User: How does this starting minibinder sit on its target, an archaeal riboflavin kinase?

Target: MRSLEITKDLRSYFFILYKLAELGARDRTVKLSTGFIAEKLNLSQQTVSRQLIELERKGWIRRTAAREGSLIRLTEAGEAQLRAVHSALDALFEEKRPISIMIEGVVFSGLGEGAYYITRKRYREQFIEKLGFDPYPGTLNLKLVSEYDIQMRRELDARPGVDIEGFRDENRTYGPVKCFPARINGREDGEVVLALRTHYNSSVIEIISPHYLRGALKLKDGNKVKVEVFLREI

Starting binder: MSEEEKDRDNANRILFALRYQFGYGLEGIRVSYDEEEEAYVLHVKEPTEALLEALRRRGYEFEVKENKIIFSRETQERLLR

Here is the predicted structure of the unmutated complex.
């Protein structure tokens, strides 16, 4: 929801509603006089009194008479008005937020192939230059079990990432790799690496990091891991 | 943990915090602790106006010296949070 509709009511009553919330009426019932509210809003008491009547009629506040003022609390409907403005202001000031997907997998041990690939000089130099860190010489390998997670992994094939160029040496051809920033179990940082010519199918993901992720997260084969993968907008 | 290890660890945390927010806009950028500046520094090939404006829009405070963007203490604390 990116555009705020400015209704006549929102235009007329936003600031008194905001001020009541600031004075505590969002969190609890507060005792306030029209004179005090008027001072805070730089309005007449008469104007504030009319605005409070309208807020109550609209169901944006609850109000009960008291000896020296009123007991006032914002309702859910009143709070929703403030939240709509907050969301619209967030959208106006927000840098484009990264899109992310969640992938869950199960830790397994490979045959060391991840360590072999990522330690190749021509790959490692690109990881350092393009990703900004020198990877731990190994990967965290996850087997994806649910069809949902496998589908999410396939989404990465179509998404732009950081491209690591393939190369040849005297022994073999090393394919291109695509990388995505990732957060593992909400705590550790890394990059999901997709080799375009991998011996693993789309039910596996590999993760590199400046840290030994198994040690840092105390992971063993069979443990479930949640990976938040950050995407760039298309 | 040694001071060097702590500084490298914090630099990596700052790097990833920025990459989560800016994505490919920060490709080819490194972070390290600079002892002379007593601050974490973002190393760039060229401090383009687009990059600097993007950092300012996030409320980050920094100084630019050649190919270094030097974060204020308050900004470093925000990024390490």
């Amino acid at each position: 929801m990116r555009s705020l509709e400015i209704t006549k009511d929102l235009r007329s009553y936003f600031f008194i509603l905001y001020k009541l919330a600031e004075l505590g009426a969002r969190d609890r019932t507060v005792k306030l006089s029209t004179g005090f509210i008027a001072e805070k809003l730089n309005l007449s008491q008469q104007t504030v009194s009319r605005q409070l009547i309208e807020l109550e009629r609209k169901g944006w506040i609850r109000r009960t008479a008291a000896r020296e003022g009123s007991l006032i609390r914002l309702t859910e409907a009143g709070e929703a008005q403030l939240r709509a403005v907050h969301s619209a202001l967030d959208a106006l000031f927000e840098e484009k937020r990264p899109i992310s997907i969640m992938i869950e997998g199960v830790v397994f041990s490979g045959l060391g192939e991840g360590a072999y690939y990522i330690t190749r000089k021509r790959y490692r130099e690109q990881f350092i230059e393009k990703l900004g860190f020198d990877p731990y010489p190994g990967t965290l390998n996850l087997k994806l079990v649910s069809e949902y997670d496998i589908q999410m992994r396939r989404e990465l094939d179509a998404r732009p990432g950081v491209d690591i160029e393939g190369f040849r040496d005297e022994n073999r051809t090393y394919g291109p790799v695509k990388c995505f920033p990732a957060r593992i179990n909400g705590r550790e940082d890394g990059e999901v690496v997709l080799a375009l010519r991998t011996h693993y199918n789309s039910s596996v993901i590999e993760i590199i990091s400046p840290h030994y992720l198994r040690g840092a997260l105390k992971l063993k084969d069979g443990n479930k891991v949640k990976v938040e993968v950050f995407l760039r907008e298309i | 943990m040694s001071e060097e290890e702590k500084d490298r660890d914090n630099a990596n945390r700052i790097l990833f915090a920025l990459r989560y927010q800016f994505g490919y806009g920060l490709e080819g950028i490194r972070v390290s602790y600079d002892e002379e500046e007593e601050a974490y520094v973002l190393h760039v090939k060229e401090p383009t106006e687009a990059l600097l404006e993007a950092l300012r829009r996030r409320g980050y405070e920094f100084e630019v010296k050649e190919n270094k963007i030097i974060f204020s203490r308050e900004t470093q604390e925000r990024l390490l949070r």

Reply: The structures and outcomes here are all computed, with nothing measured experimentally. The binder lays its first helix across the target's strands and loops. Its Leu15 and Phe16 meet target Phe133, its Arg19 forms a salt bridge with target Glu191, and its Tyr20 lies by target Arg183 and Asp189. In the following loop, binder Tyr24 rests on target Gly161, Val162 and Arg232, while binder Gly28 shares a backbone hydrogen bond with target Lys130.

User: What do D7R, Y20R and R58P do in the first trial?

Reply: The design ranks better and becomes the running best. Binder Tyr20 hydrogen-bonds to target Asp189 and the Ala182 backbone; arginine instead forms a salt bridge with Asp189, still resting on target Phe230 and Arg183. That pairing may outweigh Arg183's like charge. Binder Arg7 and Pro58 make no lasting contact, but the credit cannot be divided among the mutations.

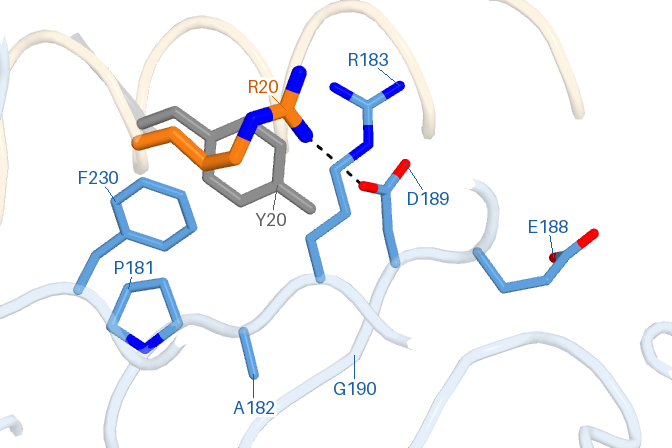
Y20R near target Arg183, Asp189 and Phe230, with the old side chain gray, the new one orange and target residues blue. In every panel, a dashed line is a polar contact in that particular model; the text follows the consensus of the predictions, so the two can differ.

User: With those carried forward, what about F16N, R19H and R57L?

Reply: This ranks far worse, and the binder cannot be placed reliably. Binder Phe16 covers target Phe133, Asp189, Gly190 and Pro210, a surface that small, polar asparagine probably cannot fill. Histidine, shorter and mostly neutral, is also unlikely to preserve Arg19's salt bridge.

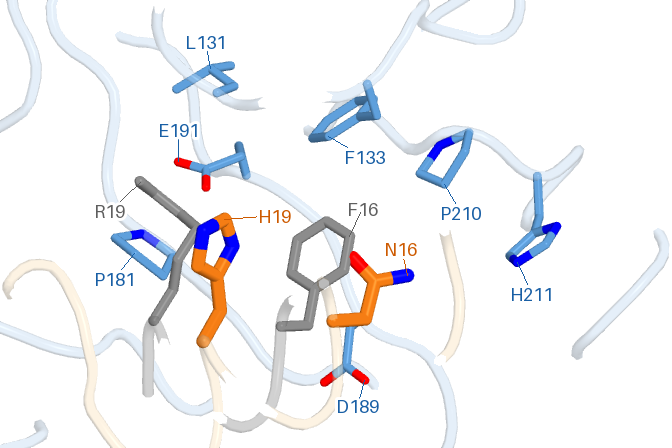
F16N and R19H beside target Phe133, Glu191 and Pro210.

User: And R19M alone?

Reply: It ranks worse than the running best. Methionine still lies against target Pro181 and Glu191 but cannot form the salt bridge, which suggests that charge matters at this helix position.

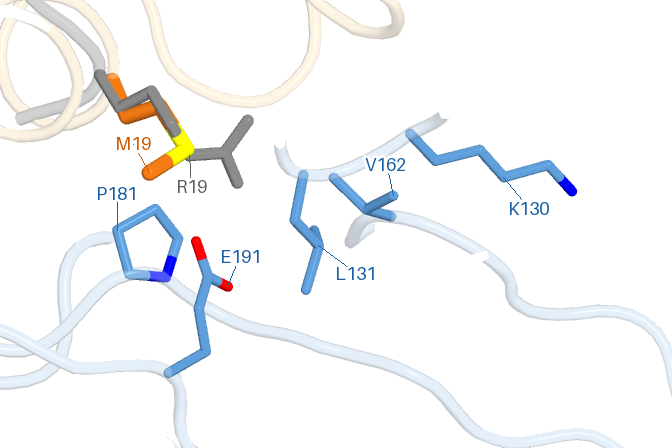
R19M beside target Pro181 and Glu191.

User: How do D9E, N12G and L15N fare in the first helix?

Reply: Together they rank worse. Binder Glu9 gains a hydrogen bond to target His211, but Gly12 gives up target Pro210. Binder Asn15 trades packing against target Gly132 and Phe133 for a hydrogen bond to the Leu131 backbone, and Gly28's backbone bond disappears. The new polar contacts apparently do not repay those losses.

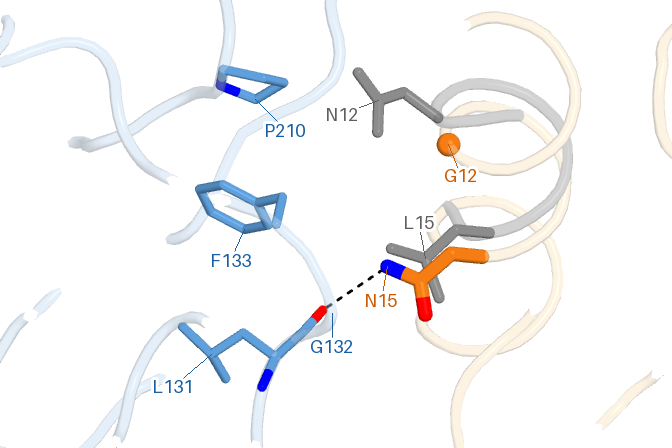
L15N and N12G near target Leu131, Gly132, Phe133 and Pro210.

User: What comes of R8Y, R30F and R57H?

Reply: The variant ranks worse. Binder Phe30, on the first strand, settles against target Gly132, Tyr8 grazes target Pro210 and His211, and position 57 loses a faint contact. Binder Glu27 and Gly28 both let go of target Lys130, possibly costing more than the rings add.

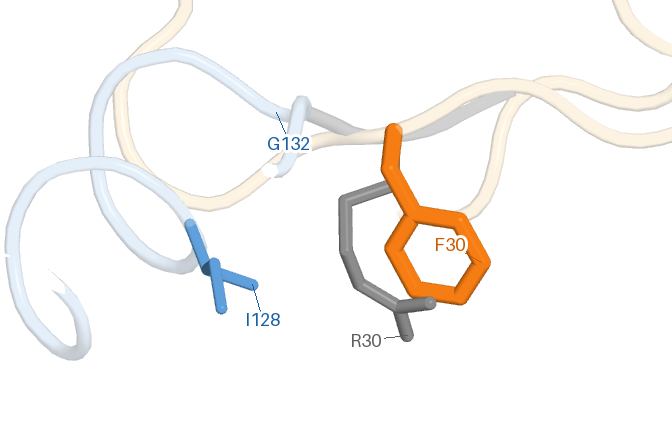
R30F beside target Ile128 and Gly132.

User: What about L15I, R20F and G28D?

Reply: That trial ranks far worse, leaving no trustworthy model of the complex. Phenylalanine cannot pair with target Asp189 as arginine does, and aspartate may strain the loop where glycine bonds to target Lys130. Isoleucine's own effect is unknown.

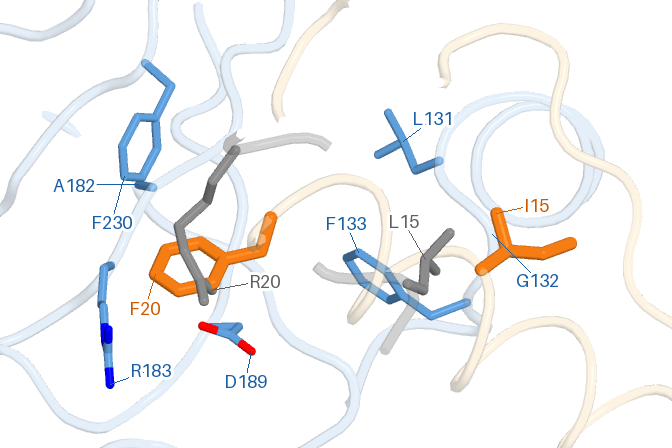
R20F and L15I near target Phe133, Arg183 and Asp189.

User: Does R20P change things?

Reply: It ranks worse. Proline only brushes target Pro98 and Arg183, loses the Asp189 salt bridge and may distort the helix. Binder Glu27 leaves target Lys130 and pairs with target Arg232, seemingly without making up the difference.

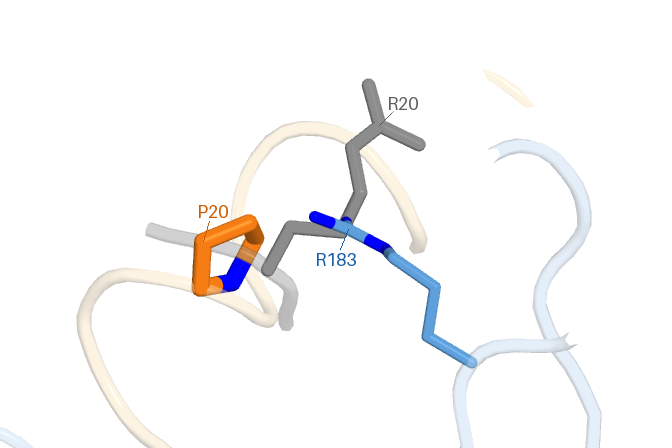
R20P near target Arg183, with the old binder laid onto the new pose.

User: And R13A with R20V?

Reply: This pair also ranks worse. Binder Val20 makes nonpolar contact with target Pro98 and Phe230, but neither mutated position now reaches target Asp189, and binder Gln21 loses a hydrogen bond to the target's Lys96 backbone. As with proline, the missing salt bridge is a plausible cause.

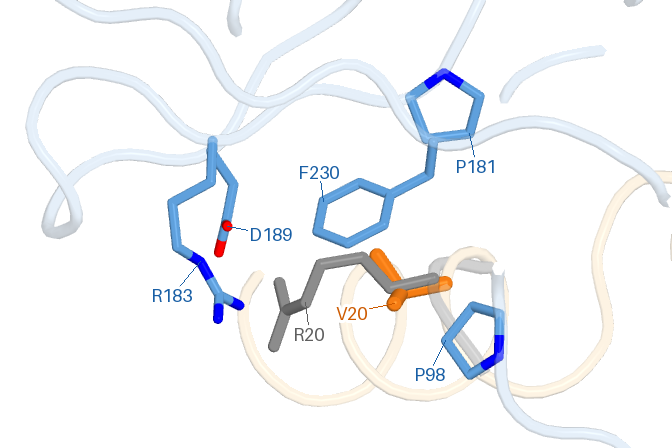
R20V among target Pro98, Asp189 and Phe230.

User: How does the trial of F16T, Y24N and E27A go?

Reply: It ranks far worse, with no dependable placement. Each side chain shrinks, presumably weakening the helix's packing around target Phe133 and the loop's around target Val162. No mutation can be blamed separately.

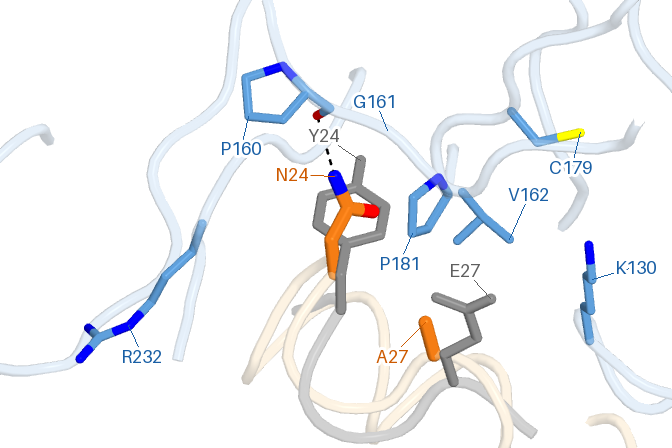
Y24N and E27A near target Lys130, Val162 and Arg232.

User: What does R57Y do in the second helix?

Reply: The design ranks about the same, so arginine stays. Tyrosine sits more fully against target Lys96, while binder Tyr24 loses target Val162, perhaps an even trade.

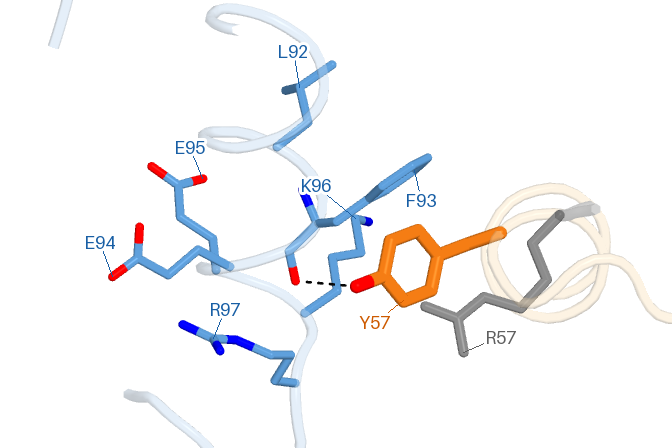
R57Y beside target Glu95 and Lys96.

User: And L15V?

Reply: The ranking is essentially unchanged, and leucine is kept. The shorter valine holds target Gly132 but misses Phe133. Binder Arg20's packing on target Arg183 and binder Lys45's salt bridge with target Glu129 also go, so these contacts seem to have some slack.

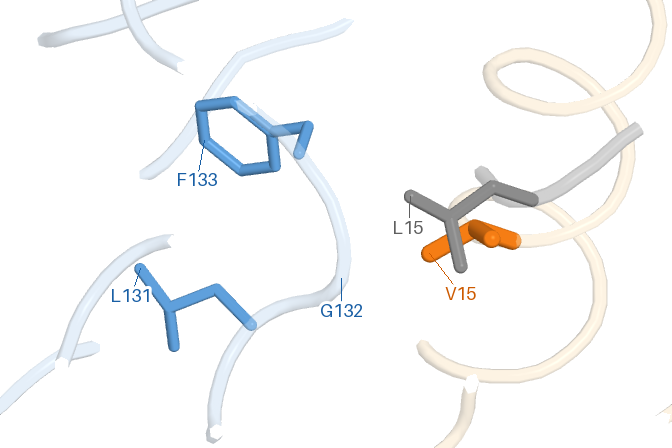
L15V beside target Leu131, Gly132 and Phe133.

User: What happens with Q21A and Y24P?

Reply: The result ranks far better and is the new running best. Binder Pro24 keeps target Gly161 and exchanges Val162 and Arg232 for Phe180, Pro181 and Leu231. Its compact ring may suit this nonpolar patch while stiffening the loop. Binder Ala21 gives up the hydrogen bond to target Lys96 and just grazes Arg232. The contacts point toward proline, though neither mutation is tested alone.

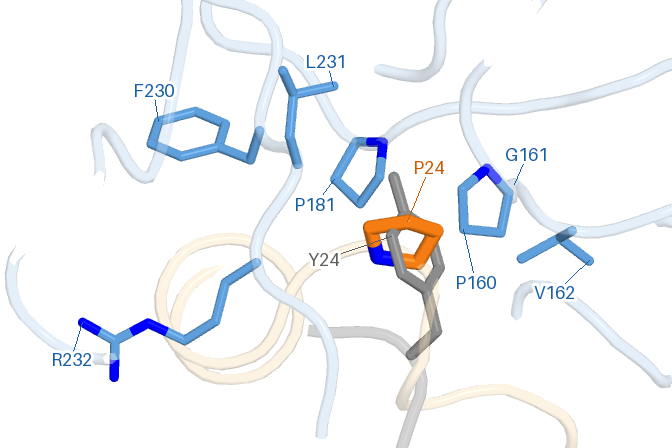
Y24P among target Gly161, Pro181, Leu231 and Arg232.

User: On that design, what about F22L, P24F and I29A?

Reply: They rank worse. Binder Phe24 reaches target Arg232 but loses Phe180, while the smaller Leu22 and Ala29 shed light contacts. Binder Leu15 also slips off target Phe133, and Ala54 off target Ile234. Shape may matter more than bulk at position 24, although the other mutations cloud that inference.

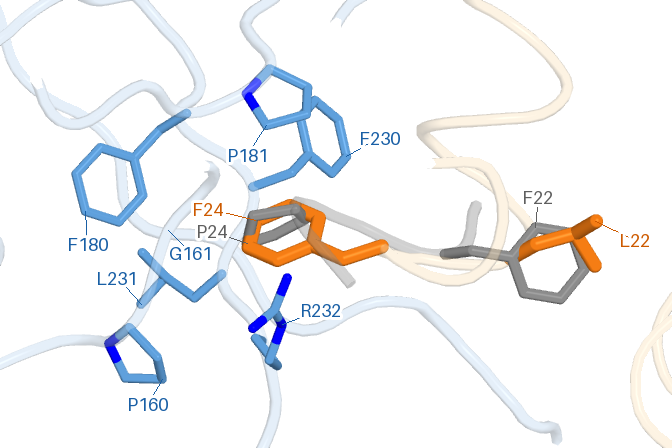
P24F and F22L near target Phe180, Pro181 and Arg232.

User: How does L26I compare?

Reply: It ranks about level with the running best and is not kept. This loop residue's packing against target Ile234 fades to a graze, suggesting that the contact contributes little.

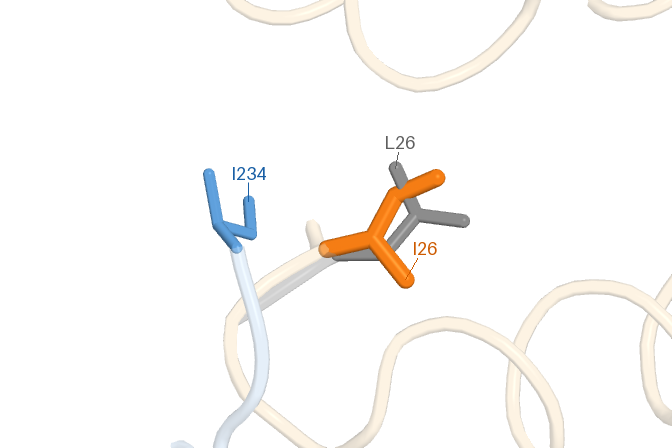
L26I beside target Ile234.

User: And the loop mutations I29E and K45R?

Reply: These rank far worse. Binder Arg45 forms a salt bridge with target Glu129, which lysine only skims in the running best, but binder Ala54 loses target Ile234. Binder Glu29 brings a charge near target Leu131 and Gly132 with no evident partner. Shedding water there could be costly, though such light contacts hardly explain so large a drop.

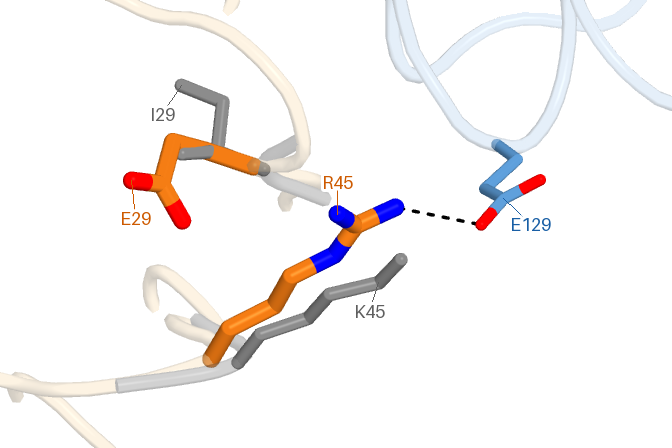
I29E and K45R with target Glu129.

User: What is the outcome of F16Y, R19E and R20V?

Reply: The design ranks far worse, and its position on the target is uncertain. Binder Glu19 would face target Glu191, probably turning attraction into repulsion, and Val20 cannot pair with target Asp189. The effect of tyrosine's added hydroxyl cannot be separated out.

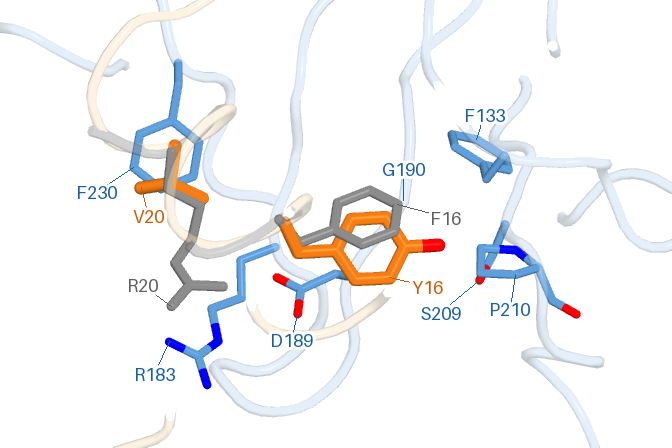
F16Y and R20V near target Phe133, Asp189 and Phe230, with the variant laid onto the earlier design's pose.

User: What about E3L?

Reply: It ranks much the same and is left out. Neither side chain, near the start of the first helix, keeps contact with the target.

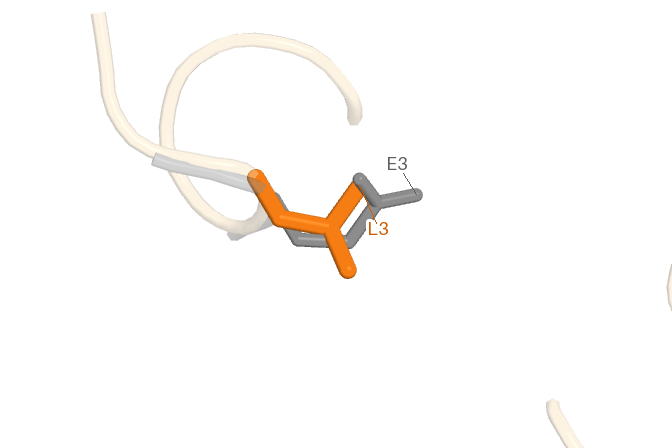
E3L, with no target residue close enough to draw.

User: And F71L?

Reply: This ranks better and becomes the running best. Neither residue at this site on the fourth strand steadily touches the target, so contacts do not explain the gain. An effect on the binder's own packing is possible.

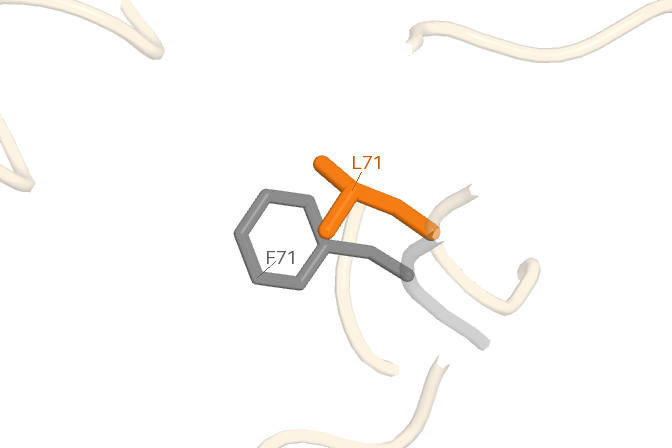
F71L, with no target residue near enough to show.

User: Which design is best overall, and what does this target want?

Reply: The best carries D7R, Y20R, Q21A, Y24P, R58P and F71L. It ranks far better than the start, with a confidently predicted interface.

Final binder: MSEEEKRRDNANRILFALRRAFGPGLEGIRVSYDEEEEAYVLHVKEPTEALLEALRRPGYEFEVKENKIILSRETQERLLR

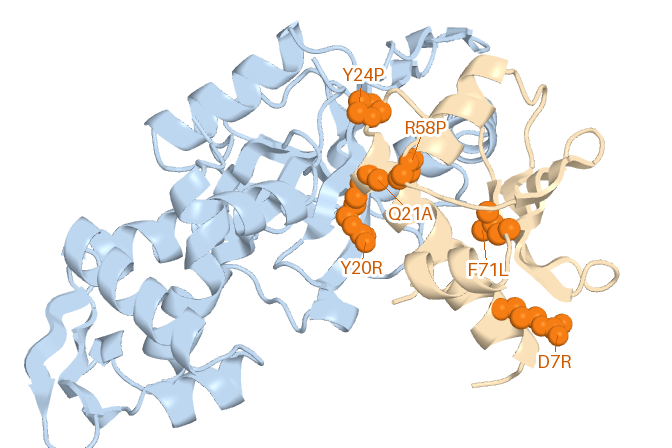
The final complex, with the target pale blue, the binder pale orange and side chains that differ from the start as orange spheres.

The predictions favor a binder helix with nonpolar side chains facing target Gly132 and Phe133: leucine or valine at 15, and probably phenylalanine at 16, which is never changed alone. Binder Arg19 and Arg20 supply positive partners for target Glu191 and Asp189, and single mutations support each.

In the binder's loops, they favor compact Pro24, alongside helix Ala21, with the proline against target Phe180, Pro181 and Leu231. The best design also keeps Glu27 and Gly28 against target Lys130, nonpolar Ile29, and Lys45 paired with target Glu129.

The predictions argue against removing either arginine and, less certainly, against small polar residues at 16 or acidic ones at 28 and 29. Extra contacts at the edge do not appear to compensate for disturbing this helix and the loop that follows it.